Changes to a nanobody against UPF0102 protein SAMEA3545284_00886

Target, UPF0102 protein SAMEA3545284_00886 from Bacillota: MNNIRFGRVGEDAAVMLLEAQGYEILDRNYKCSCGEIDIIAVKDAEISFVEVKTRKNSIYGRPCEAVDHRKQRHIRDAAICYLRDVCKRQCVFRRMHFDVIEIVMEHIIDSF

Starting nanobody, numbered sequentially along the chain: EVQLVESGGGLVQAGGSLRLSCVASGITYLSPLMAWYRQPPGNERDWVATILRDETEYADSVKGRFTVSRDNAKNTLYLQMNSLEPEDTATYYCWDVENFIWGQGTLVTVSS

In silico complex, binder last:
């Protein structure tokens, strides 16, 4: 599975997880000139800007627990662009969150 | 402890001008994304203008007549309102979009 397909499977799984947790998905793969956001979701009038990371459990995989500072800045800028767009529609949120969902997937062949 | 306080409202004749001020306290700097809204008597709040750093955007009903600006040294957001019409009669609110904080409002009445 190439990295594009692997990333898409992970993003779909993240959406399903958020929906199972009671979130409504507002947008996916939002892009603006400032950056991009994988998933935008809302629960109880709190908006979440979600970065999805997918990885295999492999020997050269690193723990991927943090988004680097440059990517964090681009995500925050894109979130601001999104908020600017929605304020025209009287869309009122009481808080925002910047979340990461890490999806780890491994196909174990001949496991027994 | 973060507060937004609007001032500068009042009674003005049609065709006149007013400048509204919104002073932020309890924070070190104005947020990059700020907005003006207005609530006409008996109606919902309507978006008027947004400023993201130095980039501005206006509702069609006020383009060319209203100008939003900011003075970061004074933690103050301004709304210059020219060529006022009776339909501009409303309570005007500033909104810190990023921190989700509203001011208390300042009343503008435009007489015909």
């Amino acid at each position: 599975m190439n990295n594009i397909r692997f990333g898409r499977v992970g993003e779909d799984a993240a959406v399903m997880l958020l929906e199972a947790q009671g979130y409504e998905i507002l947008d996916r793969n939002y892009k603006c000139s400032c950056g991009e956001i994988d998933i935008i979701a809302v629960k109880d009038a709190e908006i979440s800007f979600v970065e999805v990371k997918t990885r295999k459990n492999s020997i050269y995989g690193r723990p991927c627990e943090a988004v680097d500072h440059r990517k964090q800045r681009h995500i925050r800028d894109a979130a601001i662009c999104y908020l600017r767009d929605v304020c025209k529609r009287q869309c009122v949120f009481r808080r925002m969150h910047f979340d990461v969902i890490e999806i780890v997937m491994e196909h174990i062949i001949d496991s027994f | 402890e973060v507060q937004l306080v609007e001032s500068g409202g009042g009674l003005v004749q049609a065709g006149g001008s007013l400048r509204l001020s919104c002073v932020a306290s309890g924070i070190t700097y104005l947020s990059p994304l700020m907005a003006w809204y207005r609530q006409p008597p008996g109606n919902e709040r309507d978006w008027v203008a947004t400023i993201l750093r130095d980039e501005t955007e206006y509702a069609d009903s006020v383009k060319g007549r209203f100008t939003v600006s900011r003075d970061n040294a004074k933690n103050t957001l301004y709304l210059q309102m020219n060529s006022l019409e009776p339909e501009d009669t409303a309570t005007y609110y500033c909104w810190d979009v990023e921190n989700f904080i509203w001011g208390q409002g300042t009343l503008v009445t435009v007489s015909s």

All structures and outcomes here were computed by structure prediction, and none was measured in an assay.

E57D was predicted to be about equivalent to the starting design, which remained the running best. Glu57, in the binder's CDR2, had packed against target Lys88 and formed a salt bridge with it. Aspartate, one methylene shorter, gave up the packing but kept the bridge, suggesting that charge mattered more than reach.

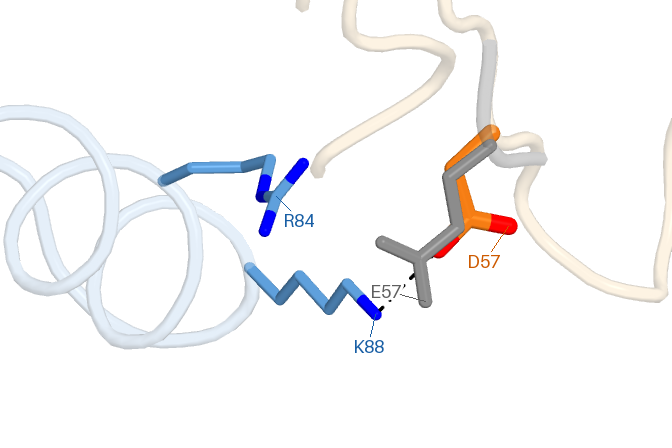
E57D near target Arg84 and Lys88, with the old side chain in gray, the new one in orange and target residues in blue. Throughout, dashed lines are the polar contacts of just the one model drawn; the description keeps to bonds found in a majority of the models.

Modeling suggested that, with L33K and E55Y together, the binder lost much of its affinity. Leu33 in CDR1 had rested on Ile80, Leu83 and Arg84 of a target helix, while Glu55 in CDR2 paired with the same arginine. The mutant could not be placed reliably. A positive charge on a greasy patch and the removal of an acid were both plausible causes.

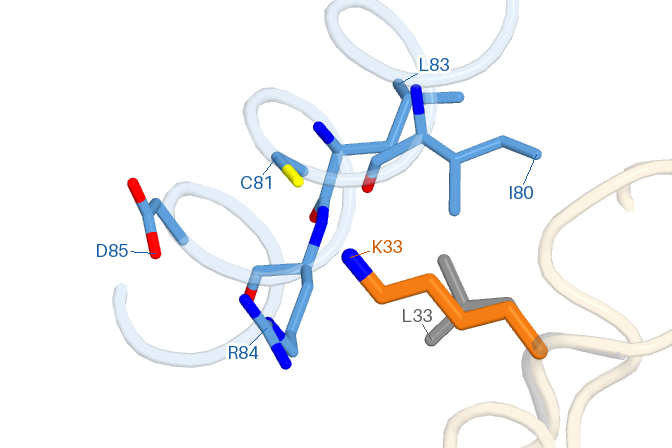
L33K, overlaid on the earlier pose, near target Ile80, Leu83 and Arg84.

Introduced together, L33V and F100L were a large setback for predicted binding. Phe100 in CDR3 had lain across target Phe93, Arg94, Arg95 and Met96, where a loop runs into a strand. No dependable binding mode emerged. Both changes shrank a hydrophobic side chain and may have left gaps, though their effects could not be separated.

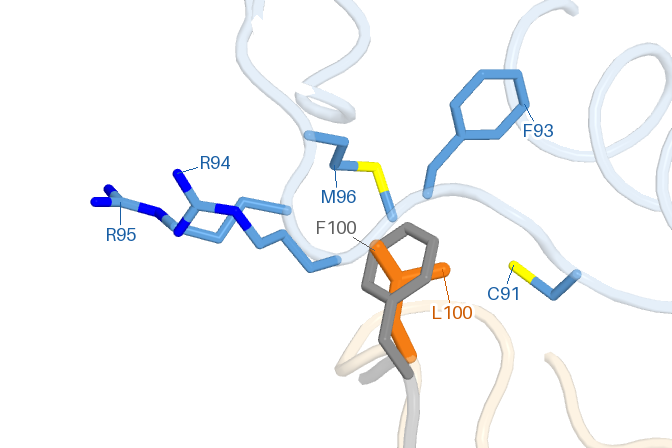
F100L beside target Cys91 and Phe93 through Met96.

L52I was computed to be unfavorable for binding. Leu52 in CDR2 had packed against target Ile80 and Arg84, and with isoleucine the complex became uncertain. The two residues are equally large, but isoleucine branches closer to the backbone, so the site appeared sensitive to shape.

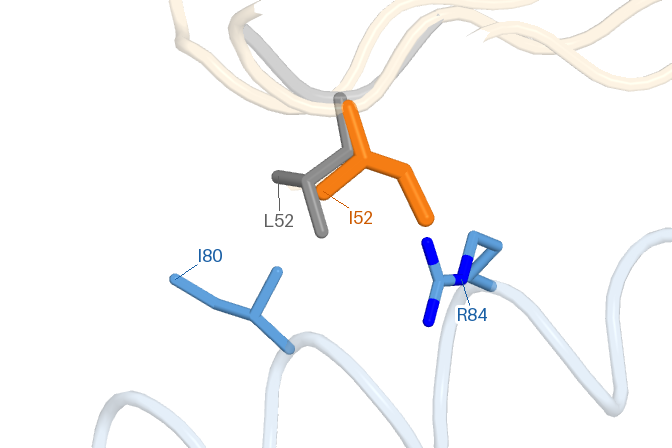
L52I, overlaid on the earlier pose, near target Ile80 and Arg84.

The E57T mutant looked, in the model, like a far worse binder than the running best, and its position on the target was unclear. Threonine is short and neutral and cannot form a salt bridge with target Lys88. Since aspartate had been tolerated, the missing charge was the likelier explanation.

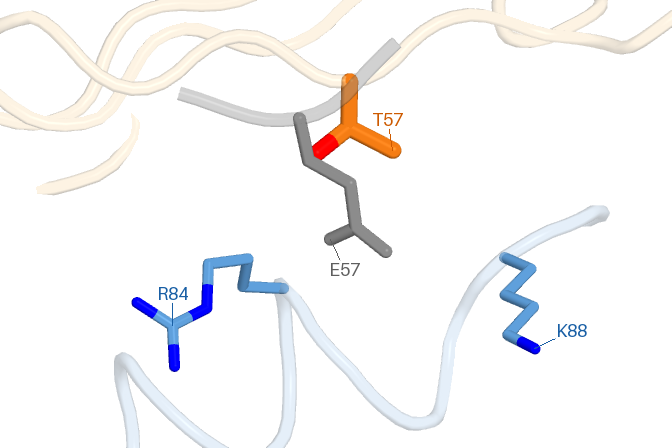
E57T near target Arg84 and Lys88.

L33F with L52I was predicted to be weaker than the running best. The two binder leucines had shared target Ile80 and Arg84, and no trustworthy arrangement replaced those contacts. L52I had already been detrimental alone, so this mutant said little about phenylalanine at position 33.

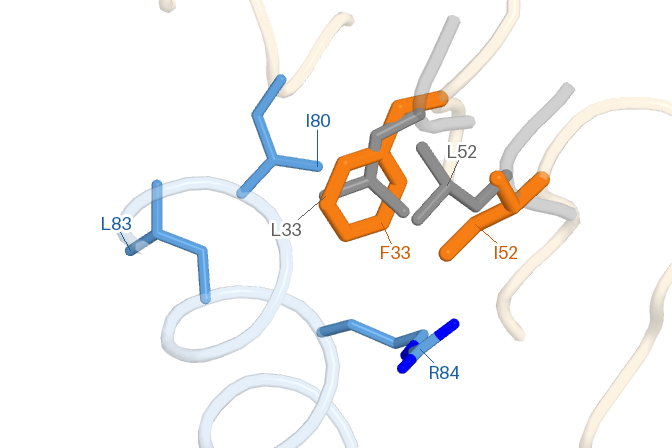
L33F and L52I near target Ile80, Leu83 and Arg84.

Modeling suggested that L52F cost the binder affinity. Leucine's packing on target Ile80 and Arg84 gave way to an unresolved interface. With both an isomer and a larger aromatic ring faring worse, hydrophobicity alone seemed insufficient here, and leucine's particular outline probably suited the helix surface.

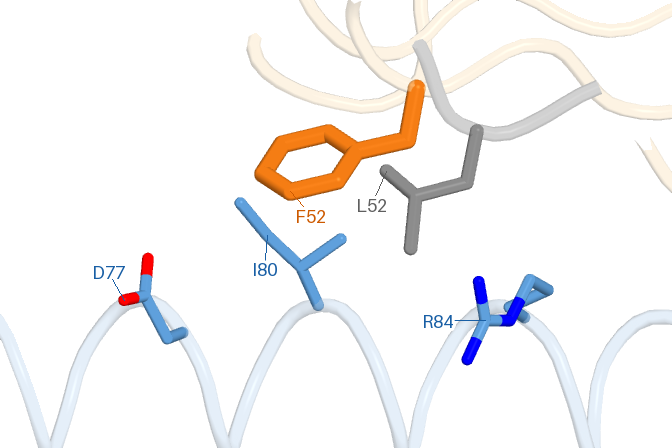
L52F near target Asp77, Ile80 and Arg84.

Introduced into this binder, F100Y was a major setback for predicted binding, leaving no credible docked structure. Tyrosine adds only a hydroxyl to the ring that had covered target Phe93 through Met96. That group may have lacked room, or been buried without a hydrogen-bonding partner.

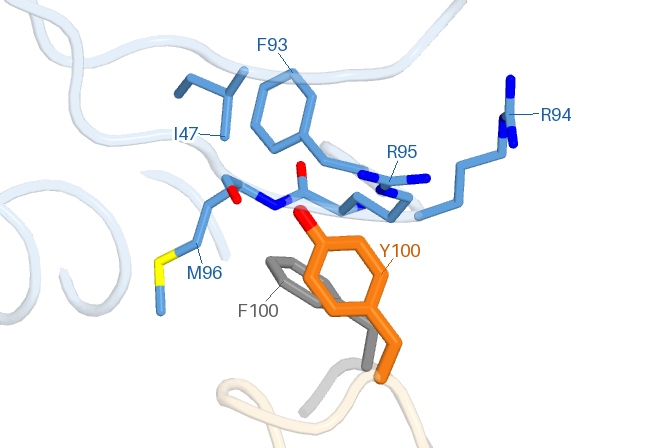
F100Y, overlaid on the earlier pose, near target Ile47 and Phe93 through Met96.

E57H was computed to be strongly unfavorable for binding, and the model could not settle on a complex. Histidine is polar but mostly uncharged at neutral pH, so, like threonine, it offered target Lys88 no negative charge in place of the glutamate's.

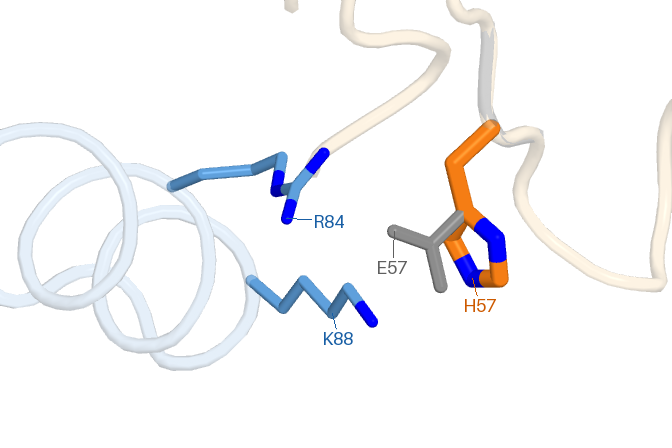
E57H, overlaid on the earlier pose, near target Arg84 and Lys88.

The P32A mutant looked like a better binder in the prediction and became the running best. Neither proline nor alanine at this CDR1 position touched the target consistently, so contacts did not explain the gain. Freeing the backbone from proline's ring may have helped neighboring Leu33 to seat itself.

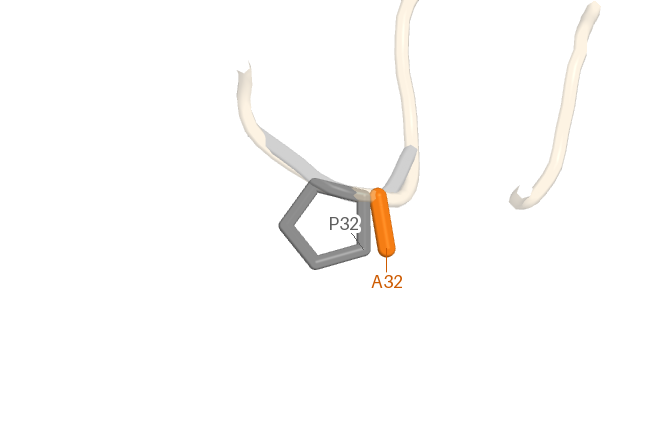
P32A, with no target residue close enough to be drawn.

E55A was predicted to be weaker than the running best, which now carried Ala32. Binder Glu55 had formed a salt bridge with target Arg84, whereas alanine made no lasting contact. The arginine therefore appeared to benefit from an acid at its charged tip, in addition to the leucines packed against it.

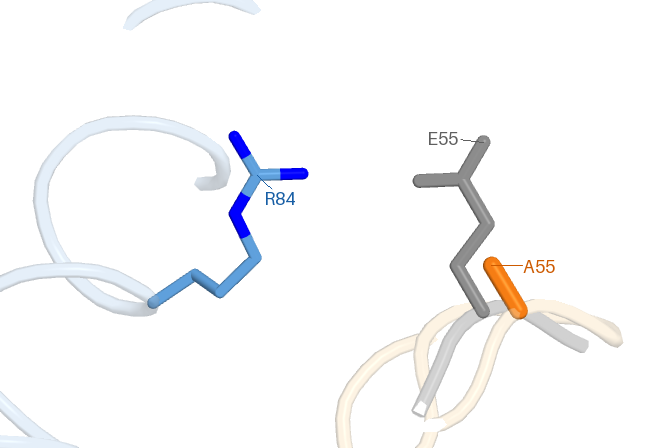
E55A near target Arg84.

Modeling suggested that, upon W95L, the binder gained affinity, and the change was carried forward. In the running best, Trp95 in CDR3 had packed on target Cys87 and Val92. Leucine met target Cys91 instead, and binder Phe100 picked up that cysteine too. Hydrogen bonds to target Gln90 from binder Asp46 and the Arg45 backbone were lost. The smaller side chain may have let the target loop nestle against CDR3, outweighing those losses.

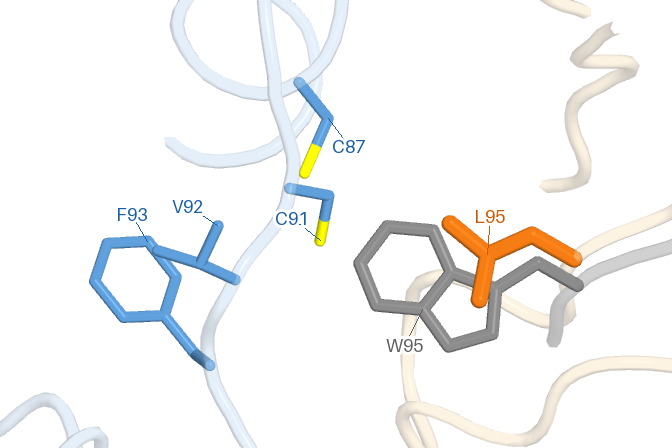
W95L near target Cys87, Cys91, Val92 and Phe93.

Introduced together, L95P and V97P were a severe setback for predicted binding. Binder Leu95 and Val97 had packed on target Cys91 and Cys87, respectively, and the mutant had no convincing placement. Proline restricts the backbone and removes its amide hydrogen, so either change could have distorted CDR3.

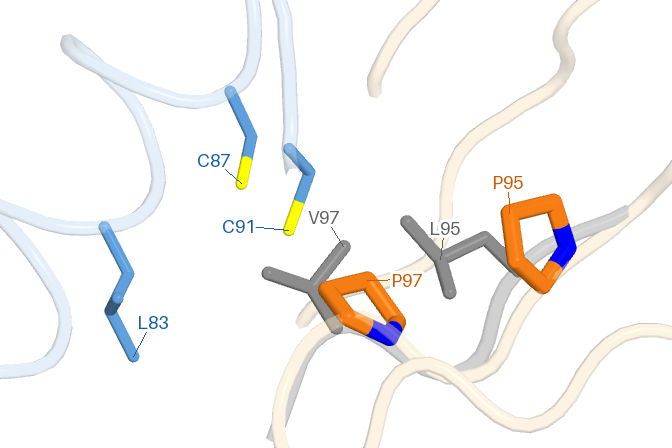
L95P and V97P, overlaid on the earlier pose, near target Leu83, Cys87 and Cys91.

T50F was computed to be roughly neutral for binding and was not kept. Thr50 in CDR2 only grazed target Arg84 in the running best. Phenylalanine packed on target Arg84, Cys87 and Lys88, but binder Leu33 lost its contact with target Leu83. The ring apparently fitted, trading one patch of packing for another.

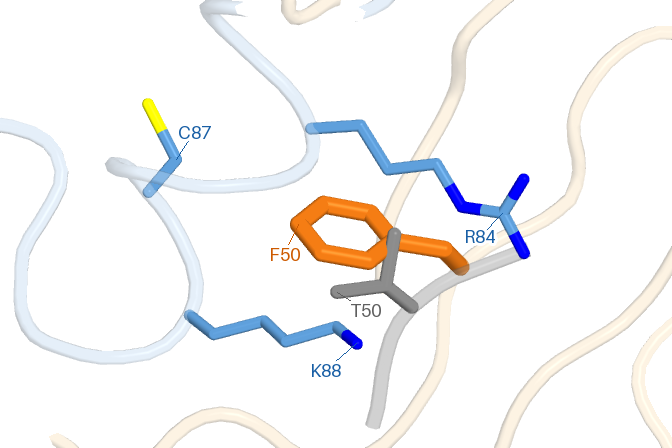
T50F near target Arg84, Cys87 and Lys88.

The E57Q mutant looked like a much worse binder than the running best, with no well-defined complex predicted. Glu57 had been packing on target Lys88, although the salt bridge was not evident in that model. Glutamine keeps nearly the same shape without the charge, which again pointed to a need for an acid.

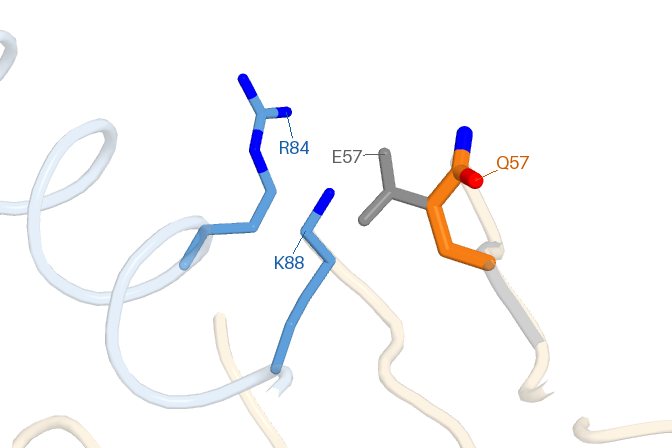
E57Q, overlaid on the earlier pose, near target Arg84 and Lys88.

T50A was predicted to be far weaker than the running best, and its binding mode was uncertain. Threonine's faint contact with target Arg84 hardly accounted for such a loss. Because phenylalanine had been tolerated, the position may have needed more bulk than alanine offers, perhaps to support nearby binder side chains.

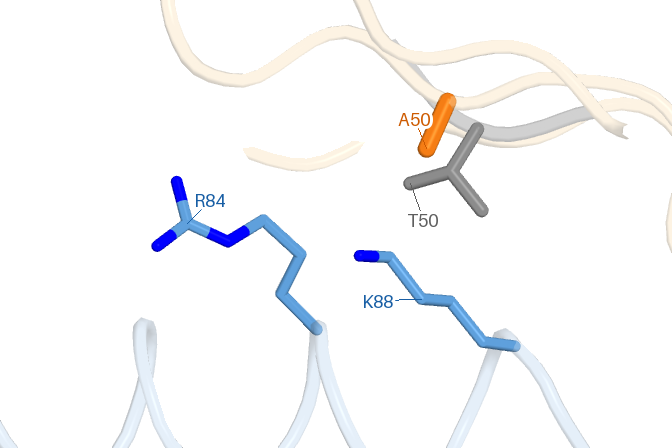
T50A near target Arg84 and Lys88.

Modeling suggested that, with A35S and N99R together, the binder gained affinity, and this mutant became the running best. Position 35 in CDR1 had no stable target contact before or after. Asn99 in CDR3 had brushed target Arg94, while Arg99 held no persistent contact. The backbone hydrogen bond from binder Arg45 to target Gln90 returned, hinting at an indirect adjustment that could not be assigned to either change.

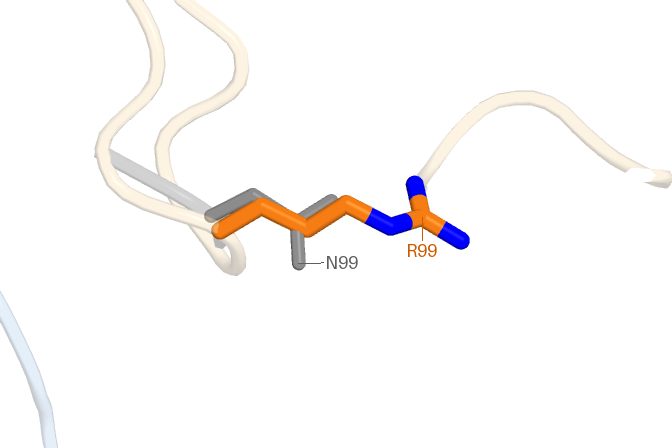
N99R, with no target residue close enough to be drawn.

Introduced into this binder, L33P was a large setback for predicted binding and gave no reliable complex. Proline probably could not reach across target Ile80, Leu83 and Arg84 as leucine had, and it may also have bent CDR1.

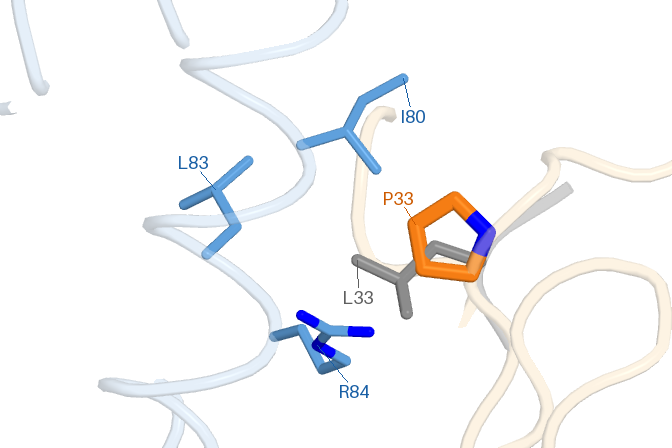
L33P, overlaid on the earlier pose, near target Ile80, Leu83 and Arg84.

The best design overall carried P32A, A35S, W95L and N99R. It was predicted to bind far better than the starting nanobody, with moderate confidence in the modeled interface.

Final sequence: EVQLVESGGGLVQAGGSLRLSCVASGITYLSALMSWYRQPPGNERDWVATILRDETEYADSVKGRFTVSRDNAKNTLYLQMNSLEPEDTATYYCLDVERFIWGQGTLVTVSS

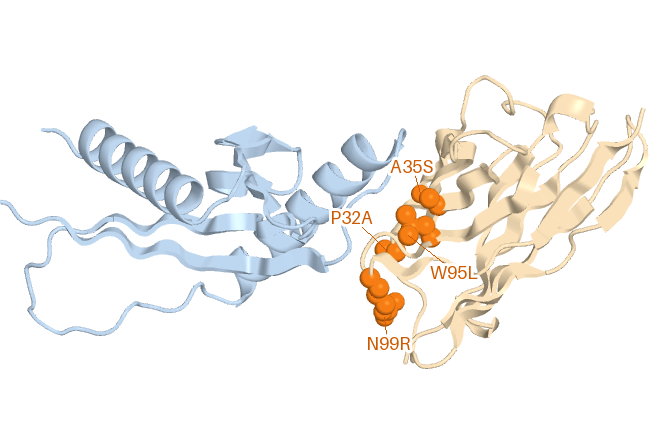
The final complex, with the target in pale blue, the binder in pale orange and side chains that differ from the start as orange spheres.

For this target, the predictions favored hydrophobic packing on the helix from Ile80 to Lys88, with acids facing its basic residues. Binder positions 33 and 52 did best as leucine, covering target Ile80 and Arg84, with Leu33 also reaching Leu83. Target Arg84 was better served by glutamate than alanine at binder position 55, and Lys88 by glutamate or aspartate at 57. Along the target's following loop and strand, the preferred binder residues were leucine at 95, against Cys91, and phenylalanine at 100, spanning Cys91 and Phe93 through Met96 as well as helix residue Leu83. Binder Tyr37, Arg45, Trp47, Val97 and Glu98 also made contacts but were never varied alone.

Away from direct contact, the predictions favored alanine over proline at binder position 32, and Ser35 with Arg99 as a pair. They disfavored an uncharged residue at 57, isoleucine or phenylalanine at 52, tyrosine at 100, alanine at 50, proline at 33, and prolines at 95 and 97 together.